# Nanobody design review: a polymerase nucleotidyl transferase domain-containing protein

The nanobody covers a largely helical surface of its target, a polymerase nucleotidyl transferase domain-containing protein. Glutamates and arginines lie there alongside nonpolar leucine, methionine and valine side chains.

Target sequence: MKVDLTSLMAELKEGLQTLYGDRLKGLYLFGSYARHEADEESDVDVLVVLDRVDNYSQEIDRTGQMVSVLSLEHGVTISRVFATEQRWLEDQTMFFLNVREEAVPV

Starting nanobody: EVQLVESGGGVVQPGGSLRLSCAASGFTLRKARLYWYRQAAGIERELIASIGLRGNIRYVDSVKGRFTISRDNSENTMYLQMNSLRAEDTGLYYCAALIIYSEIYKATAYWGQGTLVTVSS

Predicted starting complex, target first:
């Protein structure tokens, strides 16, 4: 079955905005769903841009159960990456160069 | 302590009806995203219906028109009214809640233990 991506992304954004408030600086879809190349086994890849990321594993923990519930609700795996605004805008590693080329704002 | 307790499951003939209840304690249902799921043997849990934070209700296509999700905030209880039951509706039915505690940056999911629904002739 095809993922209702619009509904999924709206629910994810609402949850992250509730959780982080003003700390949430952006939310982007990237990867195969952003490139329109996804299949039934593709993850939904999202970039969560925060004001700061002092402890990466803590941000994973804070969002884990929300992401798990949304993944189950929509029948997909959601893969999340956290970055600061500075990294999102300026990081020159291959990952961020590629994500900036394909990312779709949520 | 947050708890969700389902009740109302049982054995029913095709075409029959059941009403499931999900009693919540330790939090206010109004403050959570609420879900009913079901799980048949050997497959993953599937969404049945949900109530979002703004009260928006969603159903999966297979139950639209037959099932009704609701909540009673004064009883802190969520319901699933199931009509026109079919054999494929057989399974273990779970309620779940997602609570976002913004003051401590924590999102937590709670699950009930499930109530069994069997639709058989």
């Amino acid at each position: 079955m095809k993922v209702d991506l619009t509904s999924l992304m709206a629910e994810l954004k609402e949850g992250l905005q509730t959780l982080y408030g003003d700390r949430l600086k952006g939310l982007y879809l990237f990867g195969s769903y952003a490139r329109h190349e996804a299949d039934e086994e593709s993850d939904v890849d999202v970039l969560v841009v925060l004001d700061r990321v002092d402890n990466y594993s803590q941000e994973i923990d804070r969002t884990g159960q929300m992401v798990s519930v949304l993944s189950l609700e929509h029948g997909v795996t959601i893969s999340r990456v956290f970055a600061t605004e500075q990294r999102w805008l300026e990081d020159q590693t291959m990952f961020f160069l590629n994500v900036r080329e394909e990312a779709v704002p949520v | 302590e947050v708890q969700l307790v389902e009740s109302g499951g049982g054995v029913v003939q095709p075409g029959g009806s059941l009403r499931l209840s999900c009693a919540a304690s330790g939090f206010t249902l109004r403050k959570a995203r609420l879900y009913w799921y079901r799980q048949a043997a050997g497959i993953e849990r599937e969404l049945i219906a949900s109530i979002g934070l703004r009260g928006n209700i969603r159903y999966v296509d297979s139950v639209k028109g037959r099932f009704t999700i609701s909540r009673d905030n004064s009883e802190n209880t969520m319901y699933l009214q199931m009509n026109s039951l079919r054999a494929e509706d057989t399974g273990l039915y779970y309620c779940a809640a997602l609570i976002i505690y913004s003051e401590i940056y924590k999102a937590t999911a709670y699950w009930g233990q499930g109530t069994l629904v069997t639709v058989s002739s």

All structures and outcomes here are computed, and none has been confirmed by experiment.

At the start, binder R33 and R54 form salt bridges with target E14, and binder R58 pairs with target E73. CDR3 lies across target L19, R62 and M66, while framework residues rest against target L72 and E73. Each round edits the template, meaning the best design so far, and is judged against it.

## Round 1: Y35->F, L53->I and L98->F

With Y35->F in CDR1, L53->I in CDR2 and L98->F in CDR3, predicted affinity falls sharply. The original residues lie against target V69 and E73, target E14, and target M66, respectively. The variant cannot be placed reliably, so the effects of the lost hydroxyl, shifted branch and added ring remain unresolved.

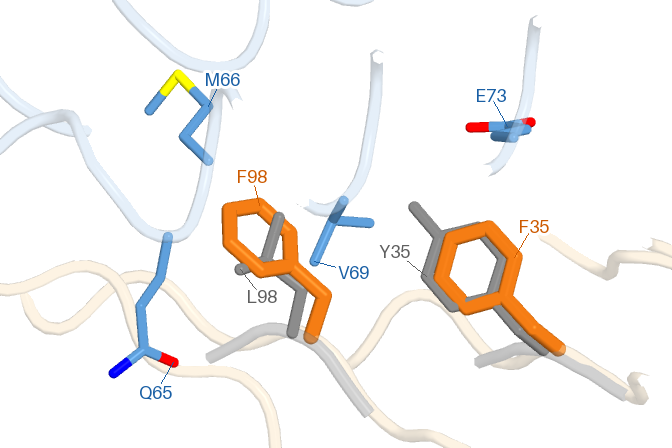
L98->F and Y35->F near target Q65, M66, V69 and E73, with old side chains in gray, new ones in orange and target residues in blue. In every panel, a dashed line is a polar contact in that particular model; the description keeps to bonds found in a majority of the models.

## Round 2: S50->L and S102->G

Pairing S50->L in CDR2 with S102->G in CDR3 ranks far lower. Binder S50 only grazes target E73, as binder S102 does target T18 and L19. No dependable pose emerges; leucine beside a carboxylate or a more flexible loop could be responsible.

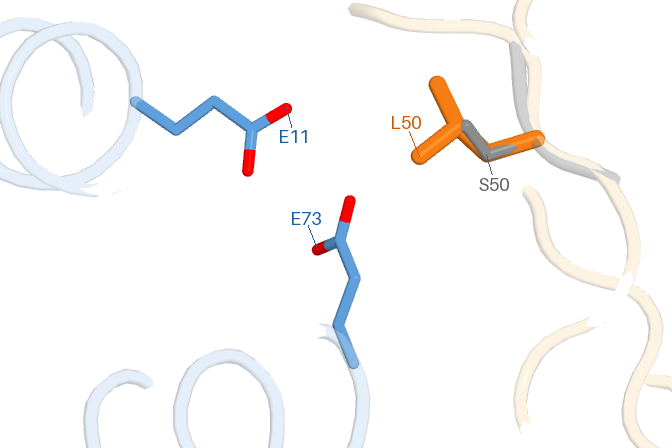
S50->L near target E11 and E73, with the variant laid onto the template's pose.

## Round 3: R58->Y and T108->F

Predicted affinity decreases steeply after R58->Y in CDR2 and T108->F in CDR3. Tyrosine cannot keep the arginine's salt bridge to target E73, while the threonine only skims target Q65. Lost charge is a plausible cause, but the edits come together and the variant's placement is uncertain.

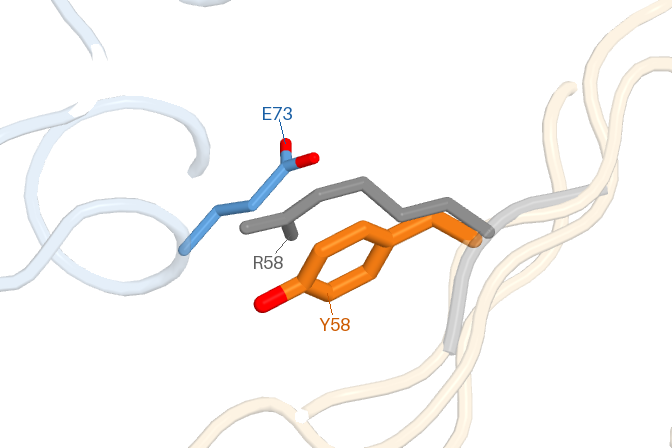
R58->Y beside target E73, overlaid on the template's pose.

## Round 4: S102->P

The CDR3 edit S102->P ranks higher and enters the template. Where serine only brushes target T18 and L19, proline sits against L19. Its ring offers the leucine a nonpolar surface and may also steady the loop.

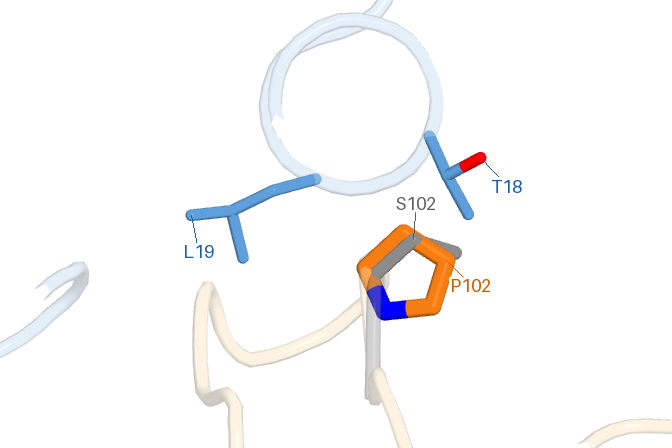
S102->P with target T18 and L19.

## Round 5: Y105->Q

With Y105->Q in CDR3, predicted affinity falls, and the template stands. Tyrosine rests against target Y20, R23 and R62; glutamine hydrogen-bonds to R23 and R62 and stays packed against only R62. Binder I100 and A107 also lose target M66, and binder P102 loses target L19. In this setting, the new bonds apparently do not repay the lost packing.

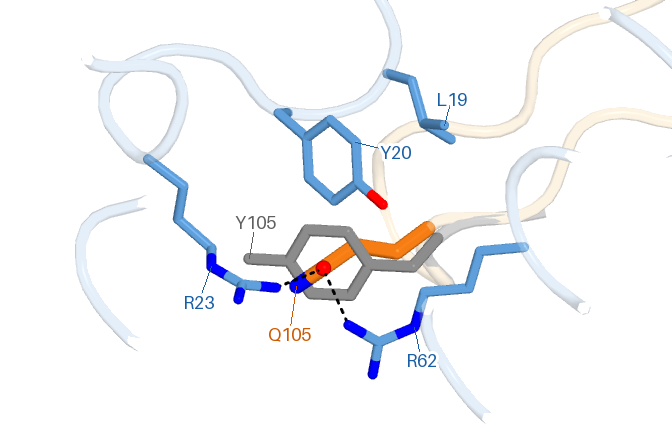
Y105->Q among target L19, Y20, R23 and R62.

## Round 6: I100->A

The CDR3 edit I100->A brings a large decrease in predicted affinity. Isoleucine spans target G15, T18, L19 and M66, and the alanine variant finds no convincing pose. A methyl group is probably too small to cover this mostly nonpolar patch.

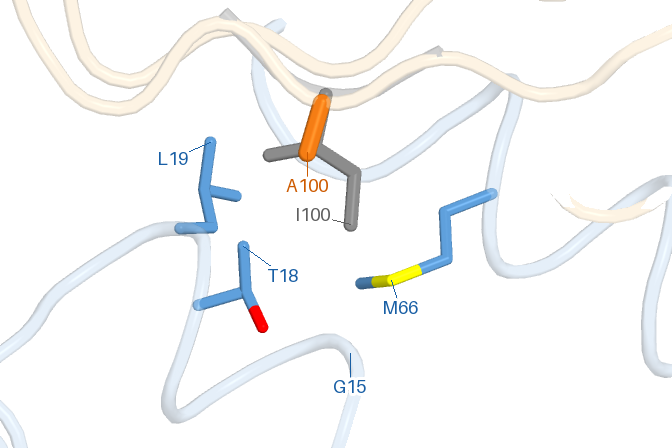
I100->A facing target G15, T18, L19 and M66.

## Round 7: Y105->Q, K106->Q and T108->N

Predicted affinity rises when Y105->Q, K106->Q and T108->N are combined in CDR3, and all are carried forward. Binder Q105 again trades aromatic packing for hydrogen bonds to target R23 and R62, and binder P102 again loses target L19, but packing on target M66 survives.

Before and after, binder position 106 only grazes target L19 and R62, and position 108 target Q65. Comparison with round 5 points to one or both of these edits, though their own contacts do not explain the gain. Removing a positive charge near target R62 may help.

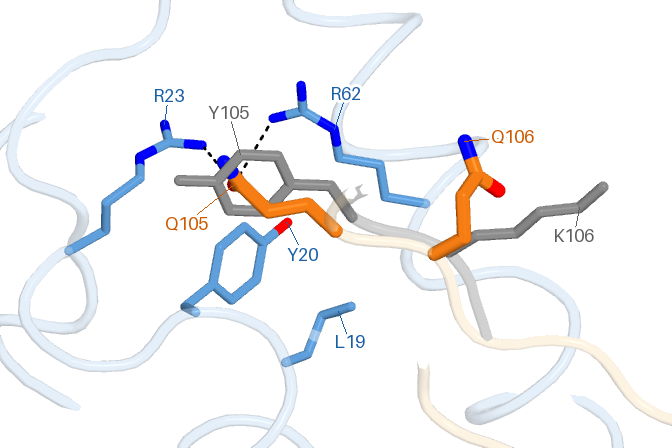
Y105->Q and K106->Q with target L19, Y20, R23 and R62.

## Round 8: L53->T and R54->K

The CDR2 edits L53->T and R54->K increase predicted affinity and join the template. Threonine hydrogen-bonds to target E14, where leucine merely packs, which plausibly suits a carboxylate better. Binder position 54 has little contact with that glutamate either way.

Elsewhere, hydrogen bonds appear from binder Y35 to target E73, and from binder Q106 and A107 to the target backbone at D61 and R62, respectively. Binder I100 and A107 let go of target M66. Neither edit can be credited alone.

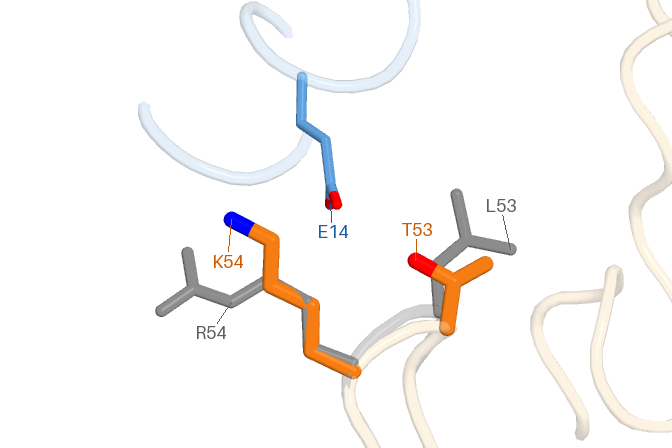
L53->T and R54->K beside target E14.

## Round 9: L98->H and Q106->L

Together, L98->H and Q106->L in CDR3 rank far lower. In the template, binder L98 leans on target M66 and binder Q106 bonds to the backbone of target D61. The variant has no trustworthy pose; a polar ring may suit the methionine poorly, but either edit could be at fault.

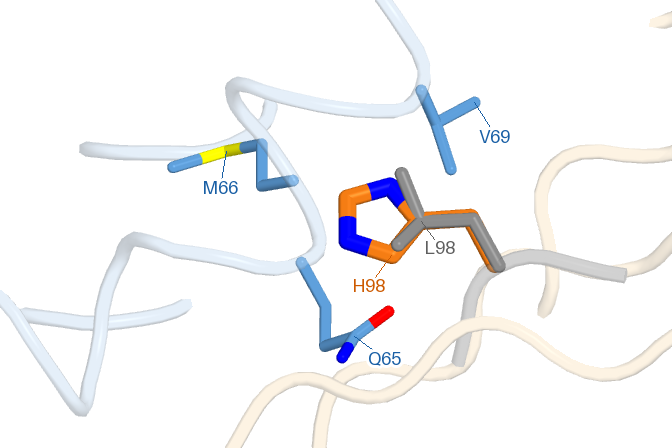
L98->H near target Q65, M66 and V69.

## Round 10: R33->N and N108->L

Predicted affinity falls steeply with R33->N in CDR1 and N108->L in CDR3. The arginine lies along target E11, bonds to its backbone and forms a salt bridge with target E14, whereas binder N108 hardly meets target Q65. Lost reach and charge at position 33 seem the likelier cause, although the variant cannot be placed with confidence.

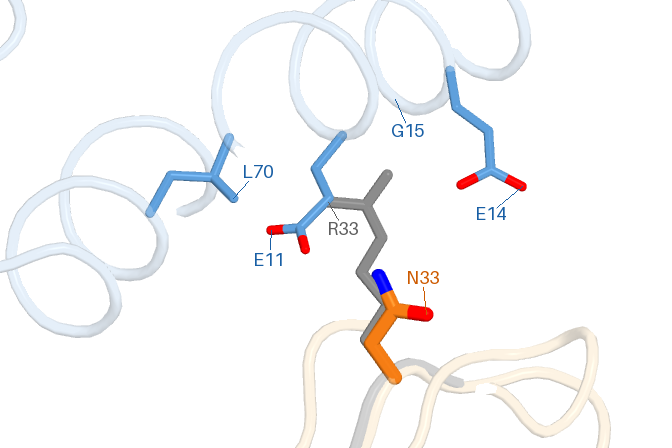
R33->N near target E11, E14, G15 and L70, superimposed on the template's pose.

## Round 11: S50->R

The CDR2 edit S50->R leaves predicted affinity about level and is not kept. Serine scarcely reaches target E73, while arginine packs against target E11 and forms salt bridges with E11 and E73. Binder R33 and R58 already serve this acidic patch, so further charge may be redundant.

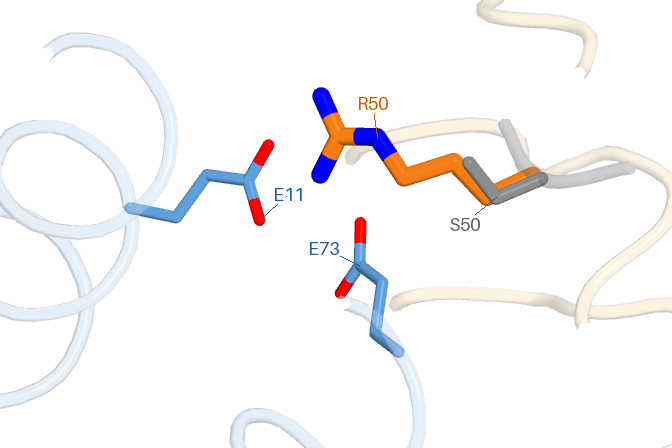
S50->R with target E11 and E73.

## Round 12: Y35->L

The variant carrying Y35->L in CDR1 ranks lower. Leucine keeps the packing on target V69 and E73 but cannot supply tyrosine's hydrogen bond to E73. Binder S50 gains a bond to that glutamate, and binder I100 and A107 regain target M66. These gains fall short, suggesting that the hydroxyl, the ring or both matter.

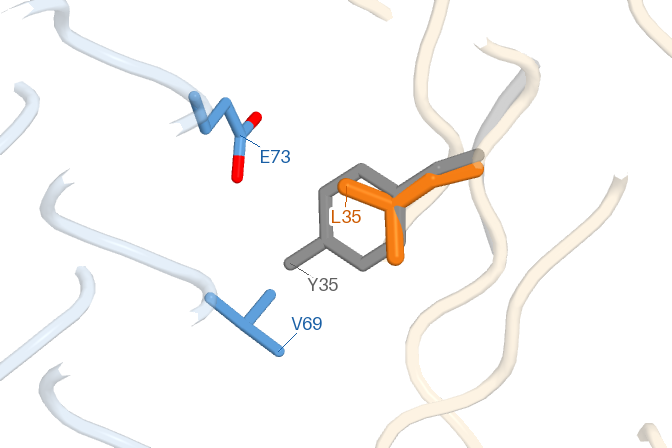
Y35->L against target V69 and E73.

## Round 13: R58->M

A large fall in predicted affinity follows R58->M in CDR2. The arginine by now forms salt bridges with target E11 and E73; methionine only skims these and target S7 and H74. Binder Y35 also loses its bond to target E73, though binder I100 and A107 recover target M66. Methionine is long and flexible too, so the charged tip is probably what counts.

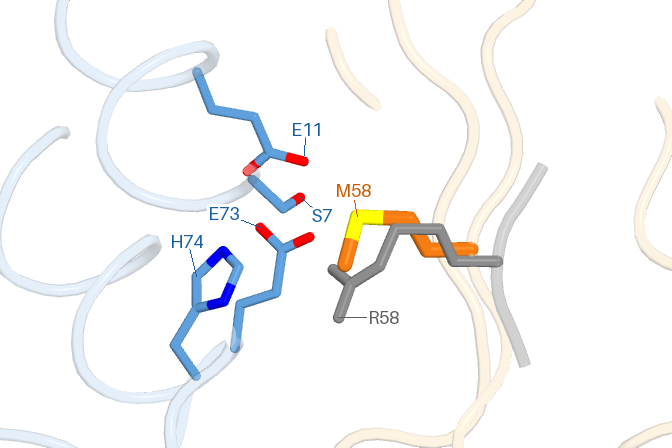
R58->M among target S7, E11, E73 and H74.

## Round 14: Y101->D, Q106->R and A109->L

The CDR3 edits Y101->D, Q106->R and A109->L rank about even with the template, which stays. Binder position 101 has no stable contact either way. Binder R106 keeps the bond to the backbone of target D61 and adds packing on target R62. Binder L109 keeps a backbone hydrogen bond to target Q65 and now packs against it.

Binder R33, L47 and S50 gain contacts with target L70, L72 and E73, respectively, while binder W111 loses target L72. The contacts alone do not explain the flat result.

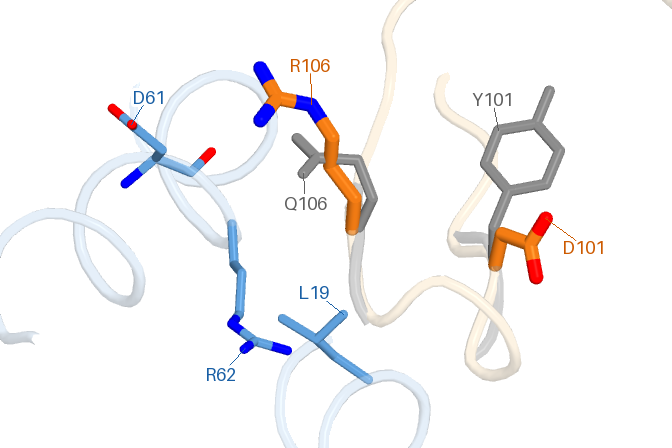
Q106->R and Y101->D near target L19, D61 and R62.

## Round 15: Y101->D and A109->L

Predicted affinity increases with just Y101->D and A109->L, and both are adopted. Binder D101 only brushes target L19, binder L109 again adds packing on target Q65, and the surrounding shifts of round 14 recur. Keeping binder Q106 is the only difference from that round, so arginine there appears to cancel the gain, perhaps through repulsion from target R62. The adopted edits' separate shares are unknown.

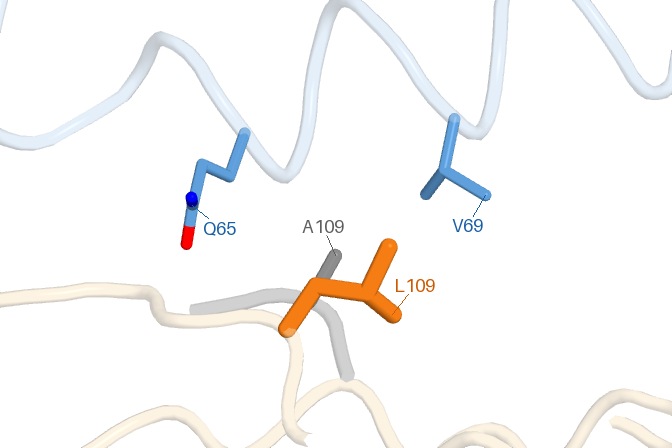
A109->L beside target Q65 and V69.

## Round 16: Y35->M and I100->N

Combining Y35->M in CDR1 with I100->N in CDR3 decreases predicted affinity. Methionine holds target V69 but gives up E73; asparagine holds target T18 but gives up G15 and L19. Binder K54 and L98 gain packing, while binder R33 loses some and binder I104 loses its backbone bond to target R62. Rounds 6 and 12 suggest that either edit could be costly.

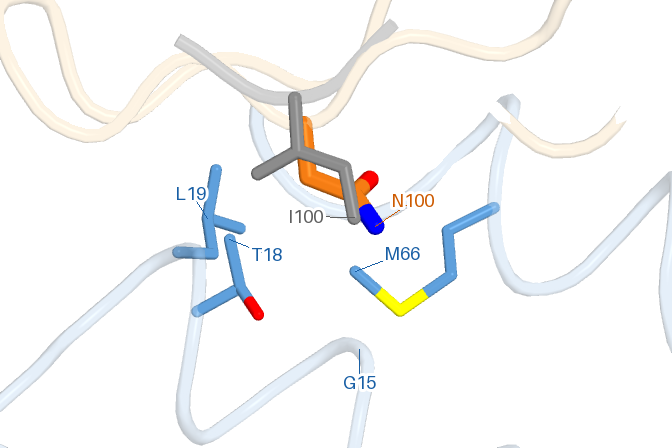
I100->N with target G15, T18, L19 and M66.

## Round 17: R33->K and D101->N

With R33->K in CDR1 and D101->N in CDR3, the design ranks far lower. Lysine retains the salt bridges to target E11 and E73 but lacks arginine's packing on target E11 and L70. Binder position 101 loses its faint contact with target L19. Binder Y35 releases target E73 and binder I104 its bond to target R62, despite added packing by binder R58 and L109. Arginine's broad, flat tip may matter beyond its charge, though D101->N could contribute.

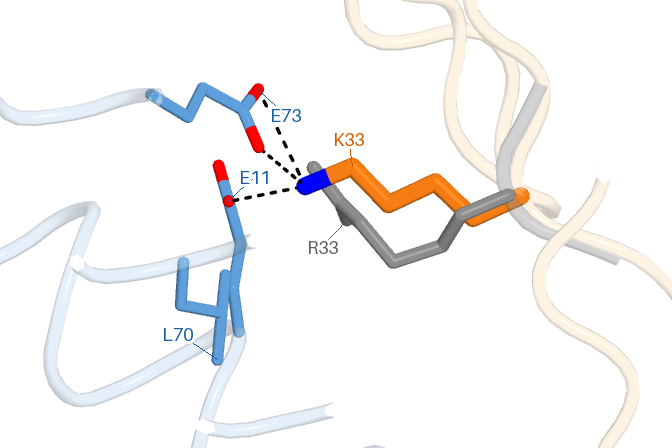
R33->K near target E11, L70 and E73.

## The final design

The best design comes from round 15 and ranks far higher than the start. It carries L53->T, R54->K, Y101->D, S102->P, Y105->Q, K106->Q, T108->N and A109->L.

Final sequence: EVQLVESGGGVVQPGGSLRLSCAASGFTLRKARLYWYRQAAGIERELIASIGTKGNIRYVDSVKGRFTISRDNSENTMYLQMNSLRAEDTGLYYCAALIIDPEIQQANLYWGQGTLVTVSS

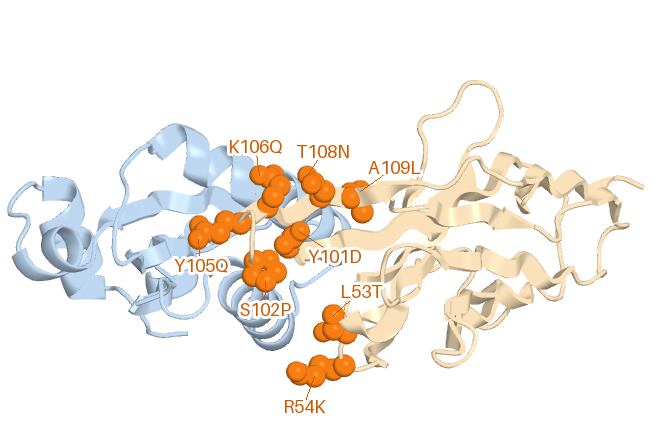
The final complex, with the target in pale blue, the binder in pale orange and side chains that differ from the start as orange spheres.

## What this target wants from a binder

At target E11 and E73, the predictions favor arginine at binder position 58 and a hydrogen-bonding tyrosine at 35. Binder R33 also appears valuable, though it is only replaced alongside other edits. Target E14 is met by a small polar side chain and a positive one, binder T53 and K54.

Around target L19, the predictions favor nonpolar bulk at binder position 100 and proline at 102, with binder L98 retained against target M66. Along target R23, D61, R62 and Q65, they favor a CDR3 combining backbone hydrogen bonds, glutamines at 105 and 106, and leucine at 109. These last choices are supported only in combination: Y105->Q alone ranks lower.

On the binder, the predictions argue against neutralizing R58, shrinking I100, making Y35 aliphatic or putting arginine at 106. Extra salt bridges from position 50 bring no clear rise in predicted affinity.